The starting design is a 92-residue helical minibinder with this sequence: NDDEEADLRLYKAMVRMARKAVEIYEFLVRLAGGEDEDEIRQDLLRALASDVFLQRFLSKSRALIRRFDAAVRRLLKDAGVEYDDEEVFGVN

Its target is an ester cyclase from Bacteroidota: MENKETNALMKLFVEFINTANPELADQLISQEAVFYVPGNPEPMVGPQGYLTIINMMRAGFPDVQWSPDQILIDNNKAAVRFTMKGTHGADFFGIPATQRSIEVKAMNFYSFENGKIIEEYGMPDLLGLLLQIGGKVSS

The binder's first helix runs from the target's Gly39 and Pro41 across strands bearing Tyr36, Tyr121, Phe109 and Leu72. The second helix forms salt bridges with the target's Arg81 and reaches its helical Leu126, Leu127 and Leu130. Nothing here has been assayed; all structures and effects on binding are model predictions. Each step changes the binder and is compared with the reference, the best design so far.

## Step 1: A70R

What's the verdict on A70R? Unfavourable, with much weaker predicted binding. The binder's Ala70, in the third helix, has no stable contact with the target, yet with arginine the complex cannot be modelled reliably. The contacts offer no explanation.

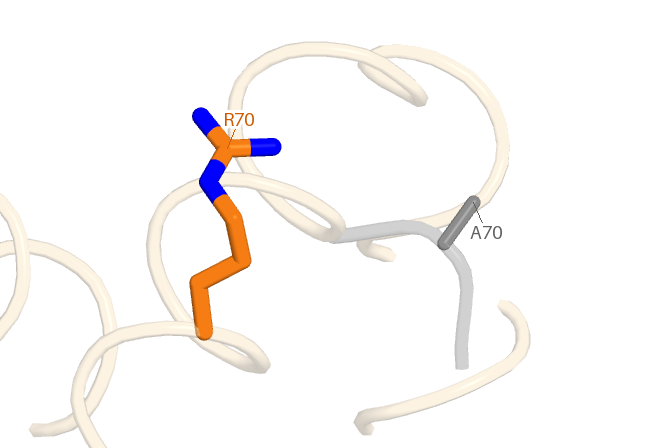
A70R is overlaid on the reference pose, with the old side chain gray, the new one orange and no target residue (blue in these close-ups) near enough to draw. Throughout, dashed lines are the polar contacts of just the one model drawn; the description keeps to bonds found in a majority of the models.

## Step 2: A13L

Is the A13L variant predicted to be the better binder here? No, far worse. The binder's Ala13, in the first helix, rests against the target's Pro41, and leucine leaves no dependable binding arrangement. The space may suit only a small side chain.

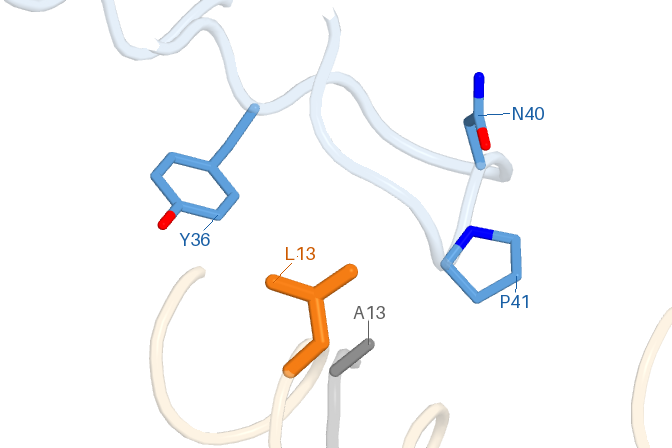
A13L is shown with the target's Tyr36, Asn40 and Pro41.

## Step 3: S50M

What does S50M do to binding? Nothing notable; predicted binding holds steady, and the reference stays. The binder's Ser50, in the second helix, touches the target's Leu126 and Leu127 and hydrogen-bonds to their backbone. Methionine keeps only the packing, which may make up for the lost bonds.

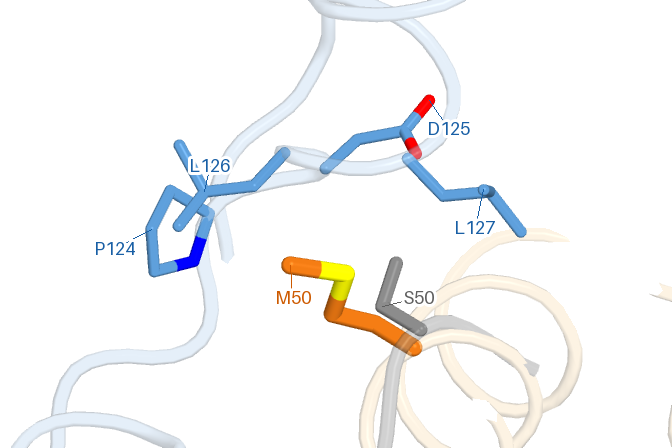
S50M is shown with the target's Pro124 through Leu127.

## Step 4: K20F+L58Y

Is the interaction likely to be reinforced by K20F+L58Y? No, likely severely undermined. In the reference, the binder's Lys20 lies against the target's Tyr121, and its Leu58 against Gly39. The variant has no reliable placement; either ring could crowd the interface.

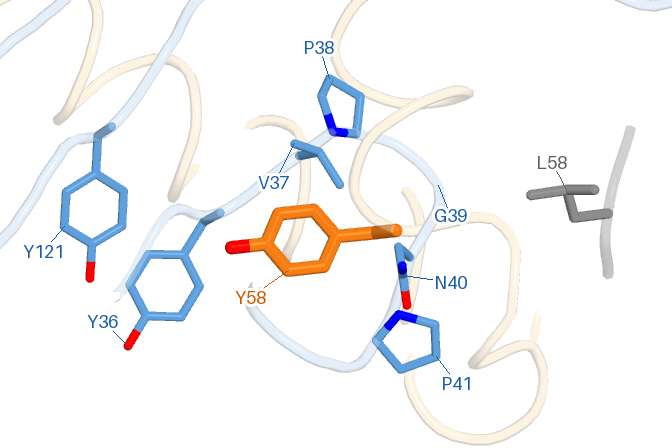
L58Y is overlaid on the reference pose, near the target's Tyr36 through Pro41 and Tyr121.

## Step 5: A13L+A49P

What's the verdict on A13L+A49P? Unfavourable, with a large predicted loss. The binder's Ala13 meets the target's Pro41, while its Ala49 only grazes Leu127; with both replaced, the modelled arrangement is uncertain. Proline can disrupt a helix, but A13L alone already fares this way.

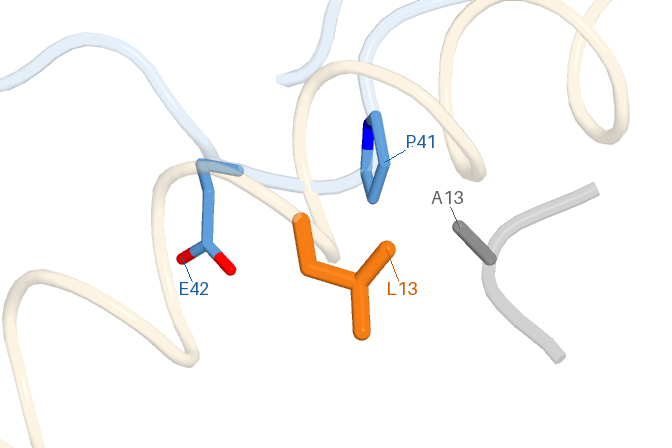
A13L is overlaid on the reference pose, beside the target's Pro41 and Glu42.

## Step 6: M17F

Is the M17F variant predicted to bind better? No, far worse. The binder's Met17, in the first helix, nestles against the target's Tyr36. Phenylalanine yields no trustworthy complex, perhaps because a rigid ring cannot fit where a flexible chain does.

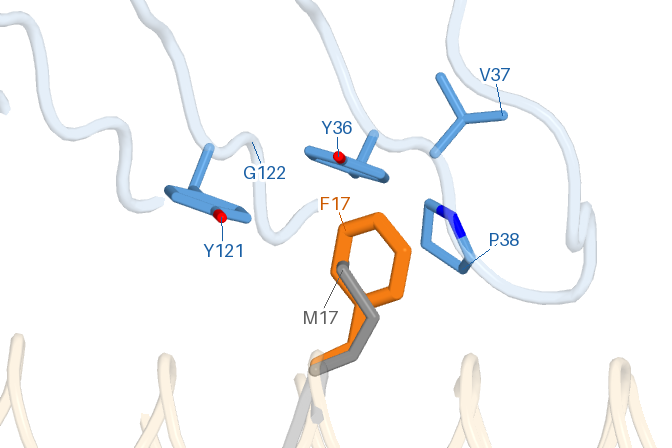
M17F is shown with the target's Tyr36, Pro38 and Tyr121.

## Step 7: S50D

What does S50D do to binding? It sharply weakens predicted binding. Where the binder's Ser50 bonds to the backbone of the target's Leu126 and Leu127, aspartate gives no dependable fit. Since methionine is tolerated, the trouble may be a negative charge beside those leucines and the target's Asp125.

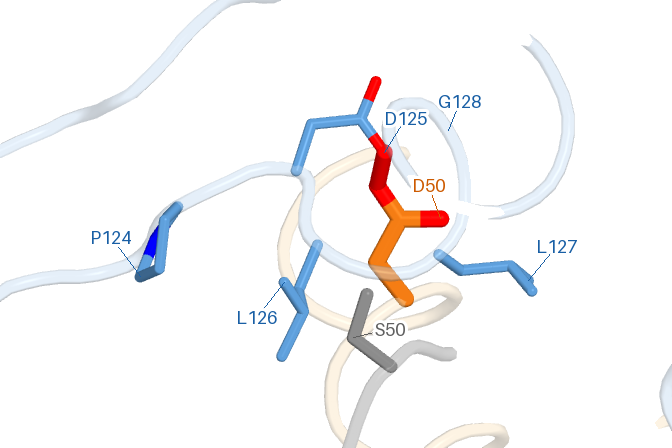
S50D is shown with the target's Pro124 through Gly128.

## Step 8: M17Y

Is the interaction likely to be reinforced by M17Y? No, likely badly undermined. Like phenylalanine, tyrosine leaves the binder without a reliable placement, suggesting that the spot beside the target's Tyr36 accommodates methionine better than a ring.

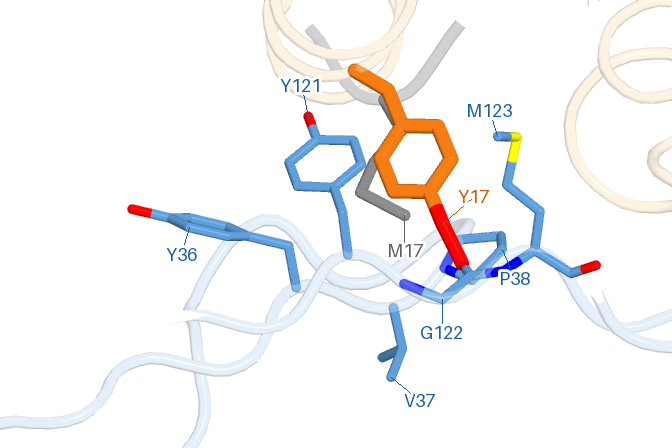
M17Y is shown with the target's Tyr36, Pro38, Tyr121 and Met123.

## Step 9: F53M

What's the verdict on F53M? Unfavourable, with weaker predicted binding. The binder's Phe53, in the second helix, covers the target's Leu127 and Leu130. Methionine keeps Leu127 and reaches Val137 but gives up Leu130, and the binder's Val91 loses Leu127. A broad ring probably covers this hydrophobic patch better.

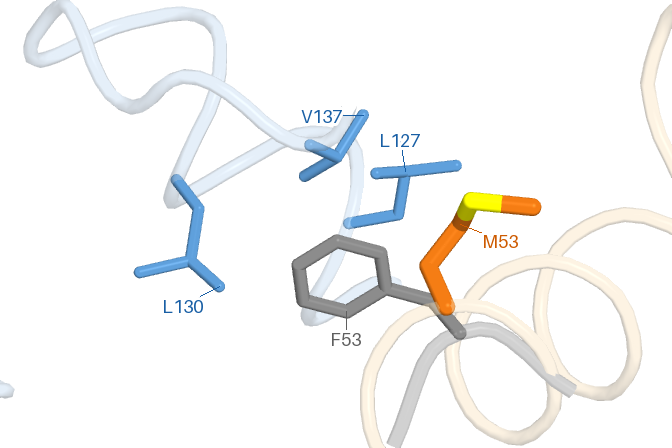
F53M is shown with the target's Leu127, Leu130 and Val137.

## Step 10: D43L

Is the D43L variant predicted to be the better binder? Yes, and it becomes the reference. The binder's Asp43, in the second helix, forms a salt bridge with the target's Arg81 and touches Met107. Leucine gives up the bridge but lies against Arg81, Lys105 and Met107. Arginine and lysine have long hydrocarbon stems, so nonpolar packing may be worth more here than charge pairing. The binder's Leu54 and Phe57 also gain the target's Phe93, while its Ser50 loses packing against Leu127.

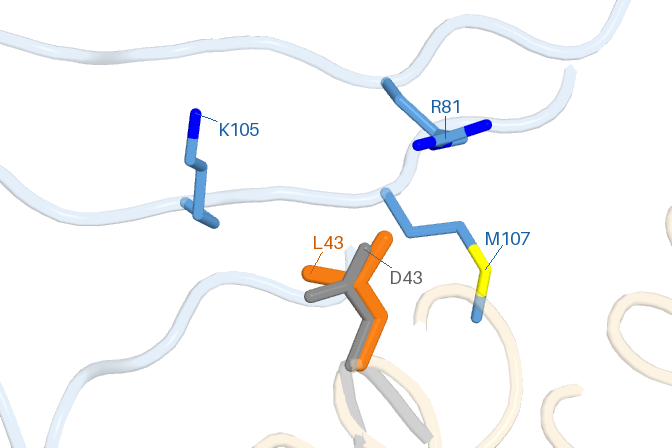
D43L is shown with the target's Arg81, Lys105 and Met107.

## Step 11: K20Q+E39D

What does K20Q+E39D do to binding? It weakens predicted binding. The binder's Gln20 still touches the target's Tyr121, but its shorter Asp39 scarcely reaches Arg81, losing the salt bridge that Glu39 makes. The binder's Phe57 also leaves the target's Phe93. The broken bridge is a plausible cause, though neither change is tested alone.

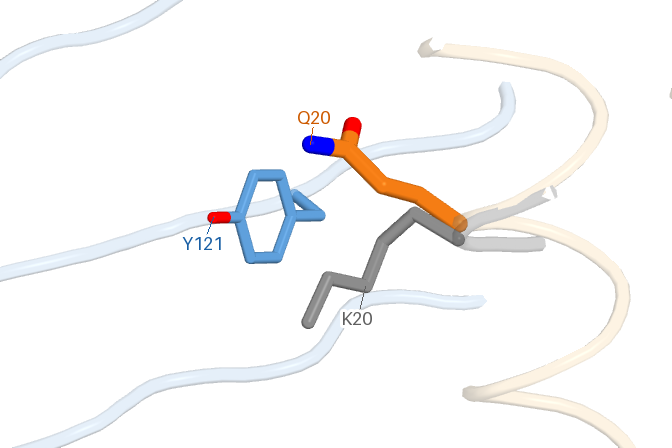
K20Q is shown with the target's Tyr121.

## Step 12: L28M

Is the interaction likely to be reinforced by L28M? Yes, likely reinforced, and the change is kept. The binder's Leu28, in the first helix, sits on the target's Leu72, Ala79 and Met107. Methionine retains these and adds Arg81, probably through its longer, flexible reach. The binder's Met17 and Lys20 also pick up the target's Met123, and its Phe27 picks up Lys77.

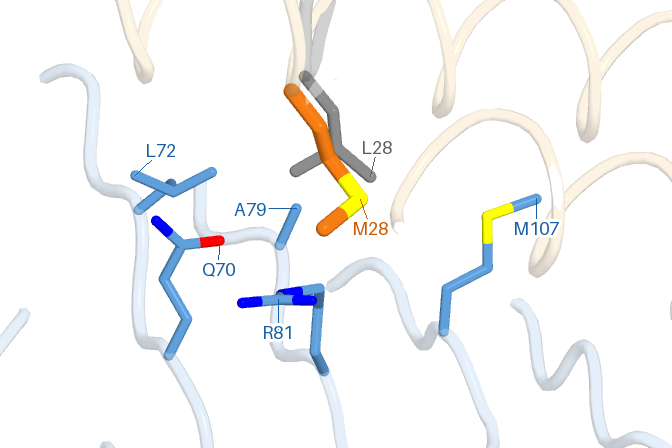
L28M is shown with the target's Leu72, Ala79, Arg81 and Met107.

## Step 13: A47V+D51L

What's the verdict on A47V+D51L? Favourable: predicted binding improves, and both changes join the reference. In the second helix, the binder's Ala47 only brushes the target's Met107, Met123 and Pro124, and its Asp51 hardly meets Pro38. Val47 now settles against both methionines and Leu51 against Pro38, although the first helix loses contacts with the target's Val37 and Pro41. Filling nonpolar gaps probably helps, but the credit cannot be divided.

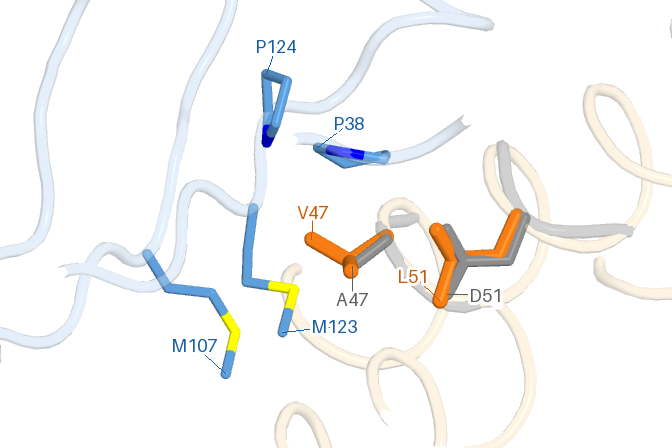
A47V+D51L is shown with the target's Pro38, Met107, Met123 and Pro124.

## Step 14: F27Y+S50L

Is the F27Y+S50L variant predicted to bind better? No, far worse. The binder's Tyr27 keeps most of phenylalanine's packing and hydrogen-bonds to the target's Asp74, but loses Lys77; the binder's Arg30 loses its salt bridge to Asp74. The binder's Leu50 touches the target's Pro38, Leu126 and Leu127 without serine's backbone bonds. Methionine gave up those bonds at no evident cost, so tyrosine's hydroxyl or leucine's branched shape may be responsible.

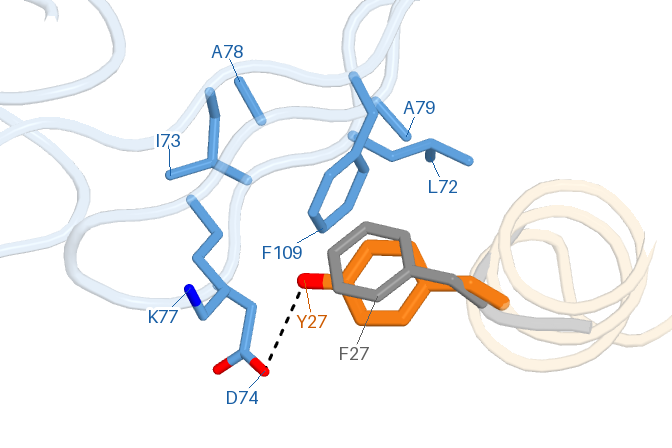
F27Y is shown with the target's Asp74, Lys77, Ala79 and Phe109.

## Step 15: M14Y+L31D

What does M14Y+L31D do to binding? It lowers predicted affinity. The binder's Met14 only skims the target's Pro38 and Gly39, whereas Tyr14 rests on Pro38 and bonds to the Gly39 backbone. The binder's Asp31 bonds to the target's Gln70 and keeps Leu72, but drops leucine's contacts with Ile73 and Asp74. Other first-helix contacts shift too. The new hydrogen bonds may not repay the lost packing, though neither change is isolated.

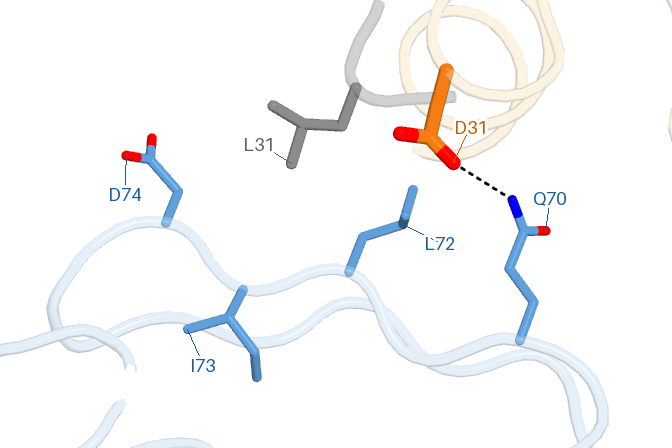
L31D is shown with the target's Gln70, Leu72, Ile73 and Asp74.

## Step 16: R16I+L44W

Is the interaction likely to be reinforced by R16I+L44W? No, likely left as is, so neither change is kept. The binder's Ile16 loses arginine's contact with the target's Tyr36, while its Trp44 touches Met107 just as leucine does. Gains and losses elsewhere may balance out.

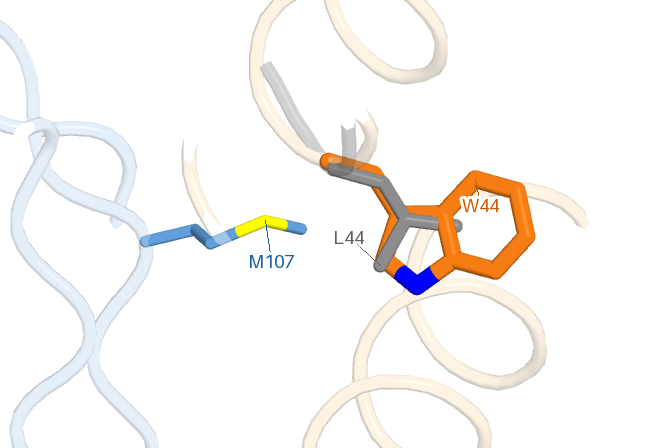
L44W is shown with the target's Met107.

## Step 17: R9D

What's the verdict on R9D? Neutral. Predicted binding is about unchanged, and the reference stays. The binder's Arg9 only grazes the target's Pro41 and Glu42, and aspartate only grazes Pro41, so the position seems peripheral. The binder also loses its Asp36 bridge to the target's Arg81 and its Phe53 contact with Val137, at no clear cost.

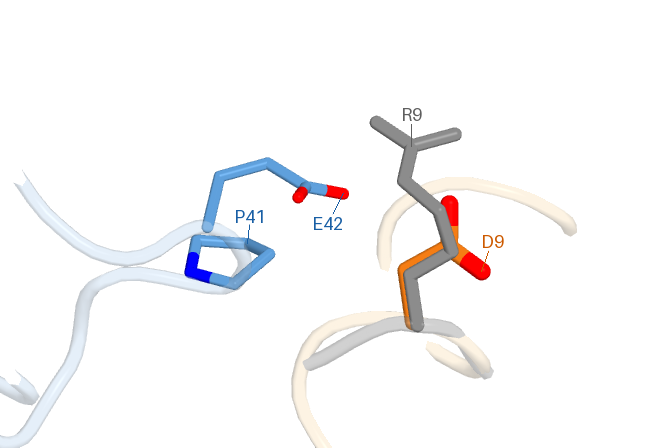
R9D is shown with the target's Pro41 and Glu42.

## Step 18: F57I

Is the F57I variant predicted to be the better binder? No, comparable, so it is not adopted. The binder's Phe57 leans on the target's Phe93, which isoleucine hardly reaches. That contact apparently contributes little.

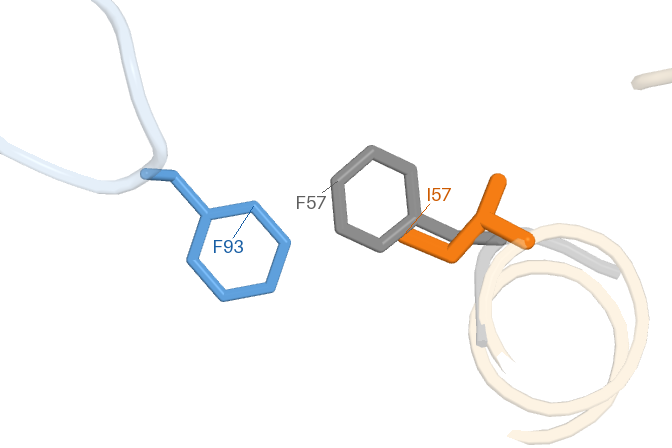
F57I is shown with the target's Phe93.

## What the target wants

The best design carries L28M+D43L+A47V+D51L and is predicted to bind far better than the start, with a confidently modelled interface: NDDEEADLRLYKAMVRMARKAVEIYEFMVRLAGGEDEDEIRQLLLRVLASLVFLQRFLSKSRALIRRFDAAVRRLLKDAGVEYDDEEVFGVN

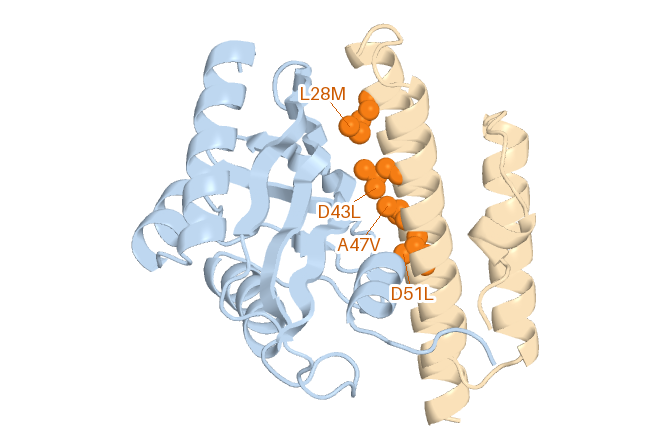
The final complex shows the target in pale blue, the binder in pale orange and the changed side chains as orange spheres.

The predictions favour well-fitted nonpolar side chains over the target's strands and nearby loops. On the binder, that means methionine at 28 for the target's Leu72, Ala79 and Arg81, and leucine at 43 for Arg81, Lys105 and Met107. Valine at 47 and leucine at 51, favoured as a pair, cover the target's Met107, Met123 and Pro38.

They also favour keeping the binder's small Ala13 by the target's Pro41, flexible Met17 by Tyr36 and aromatic Phe53 over Leu127 and Leu130. Position 50 accepts serine or methionine. The case for the binder's Lys20, Phe27, Leu31, Glu39 and Leu58 is less certain, since it rests on paired changes, while positions 9 and 57 appear tolerant.

The predictions argue against leucine at binder position 13, rings at 17, aspartate at 50 and arginine at 70, and against assuming that a new hydrogen bond will pay for disturbed packing.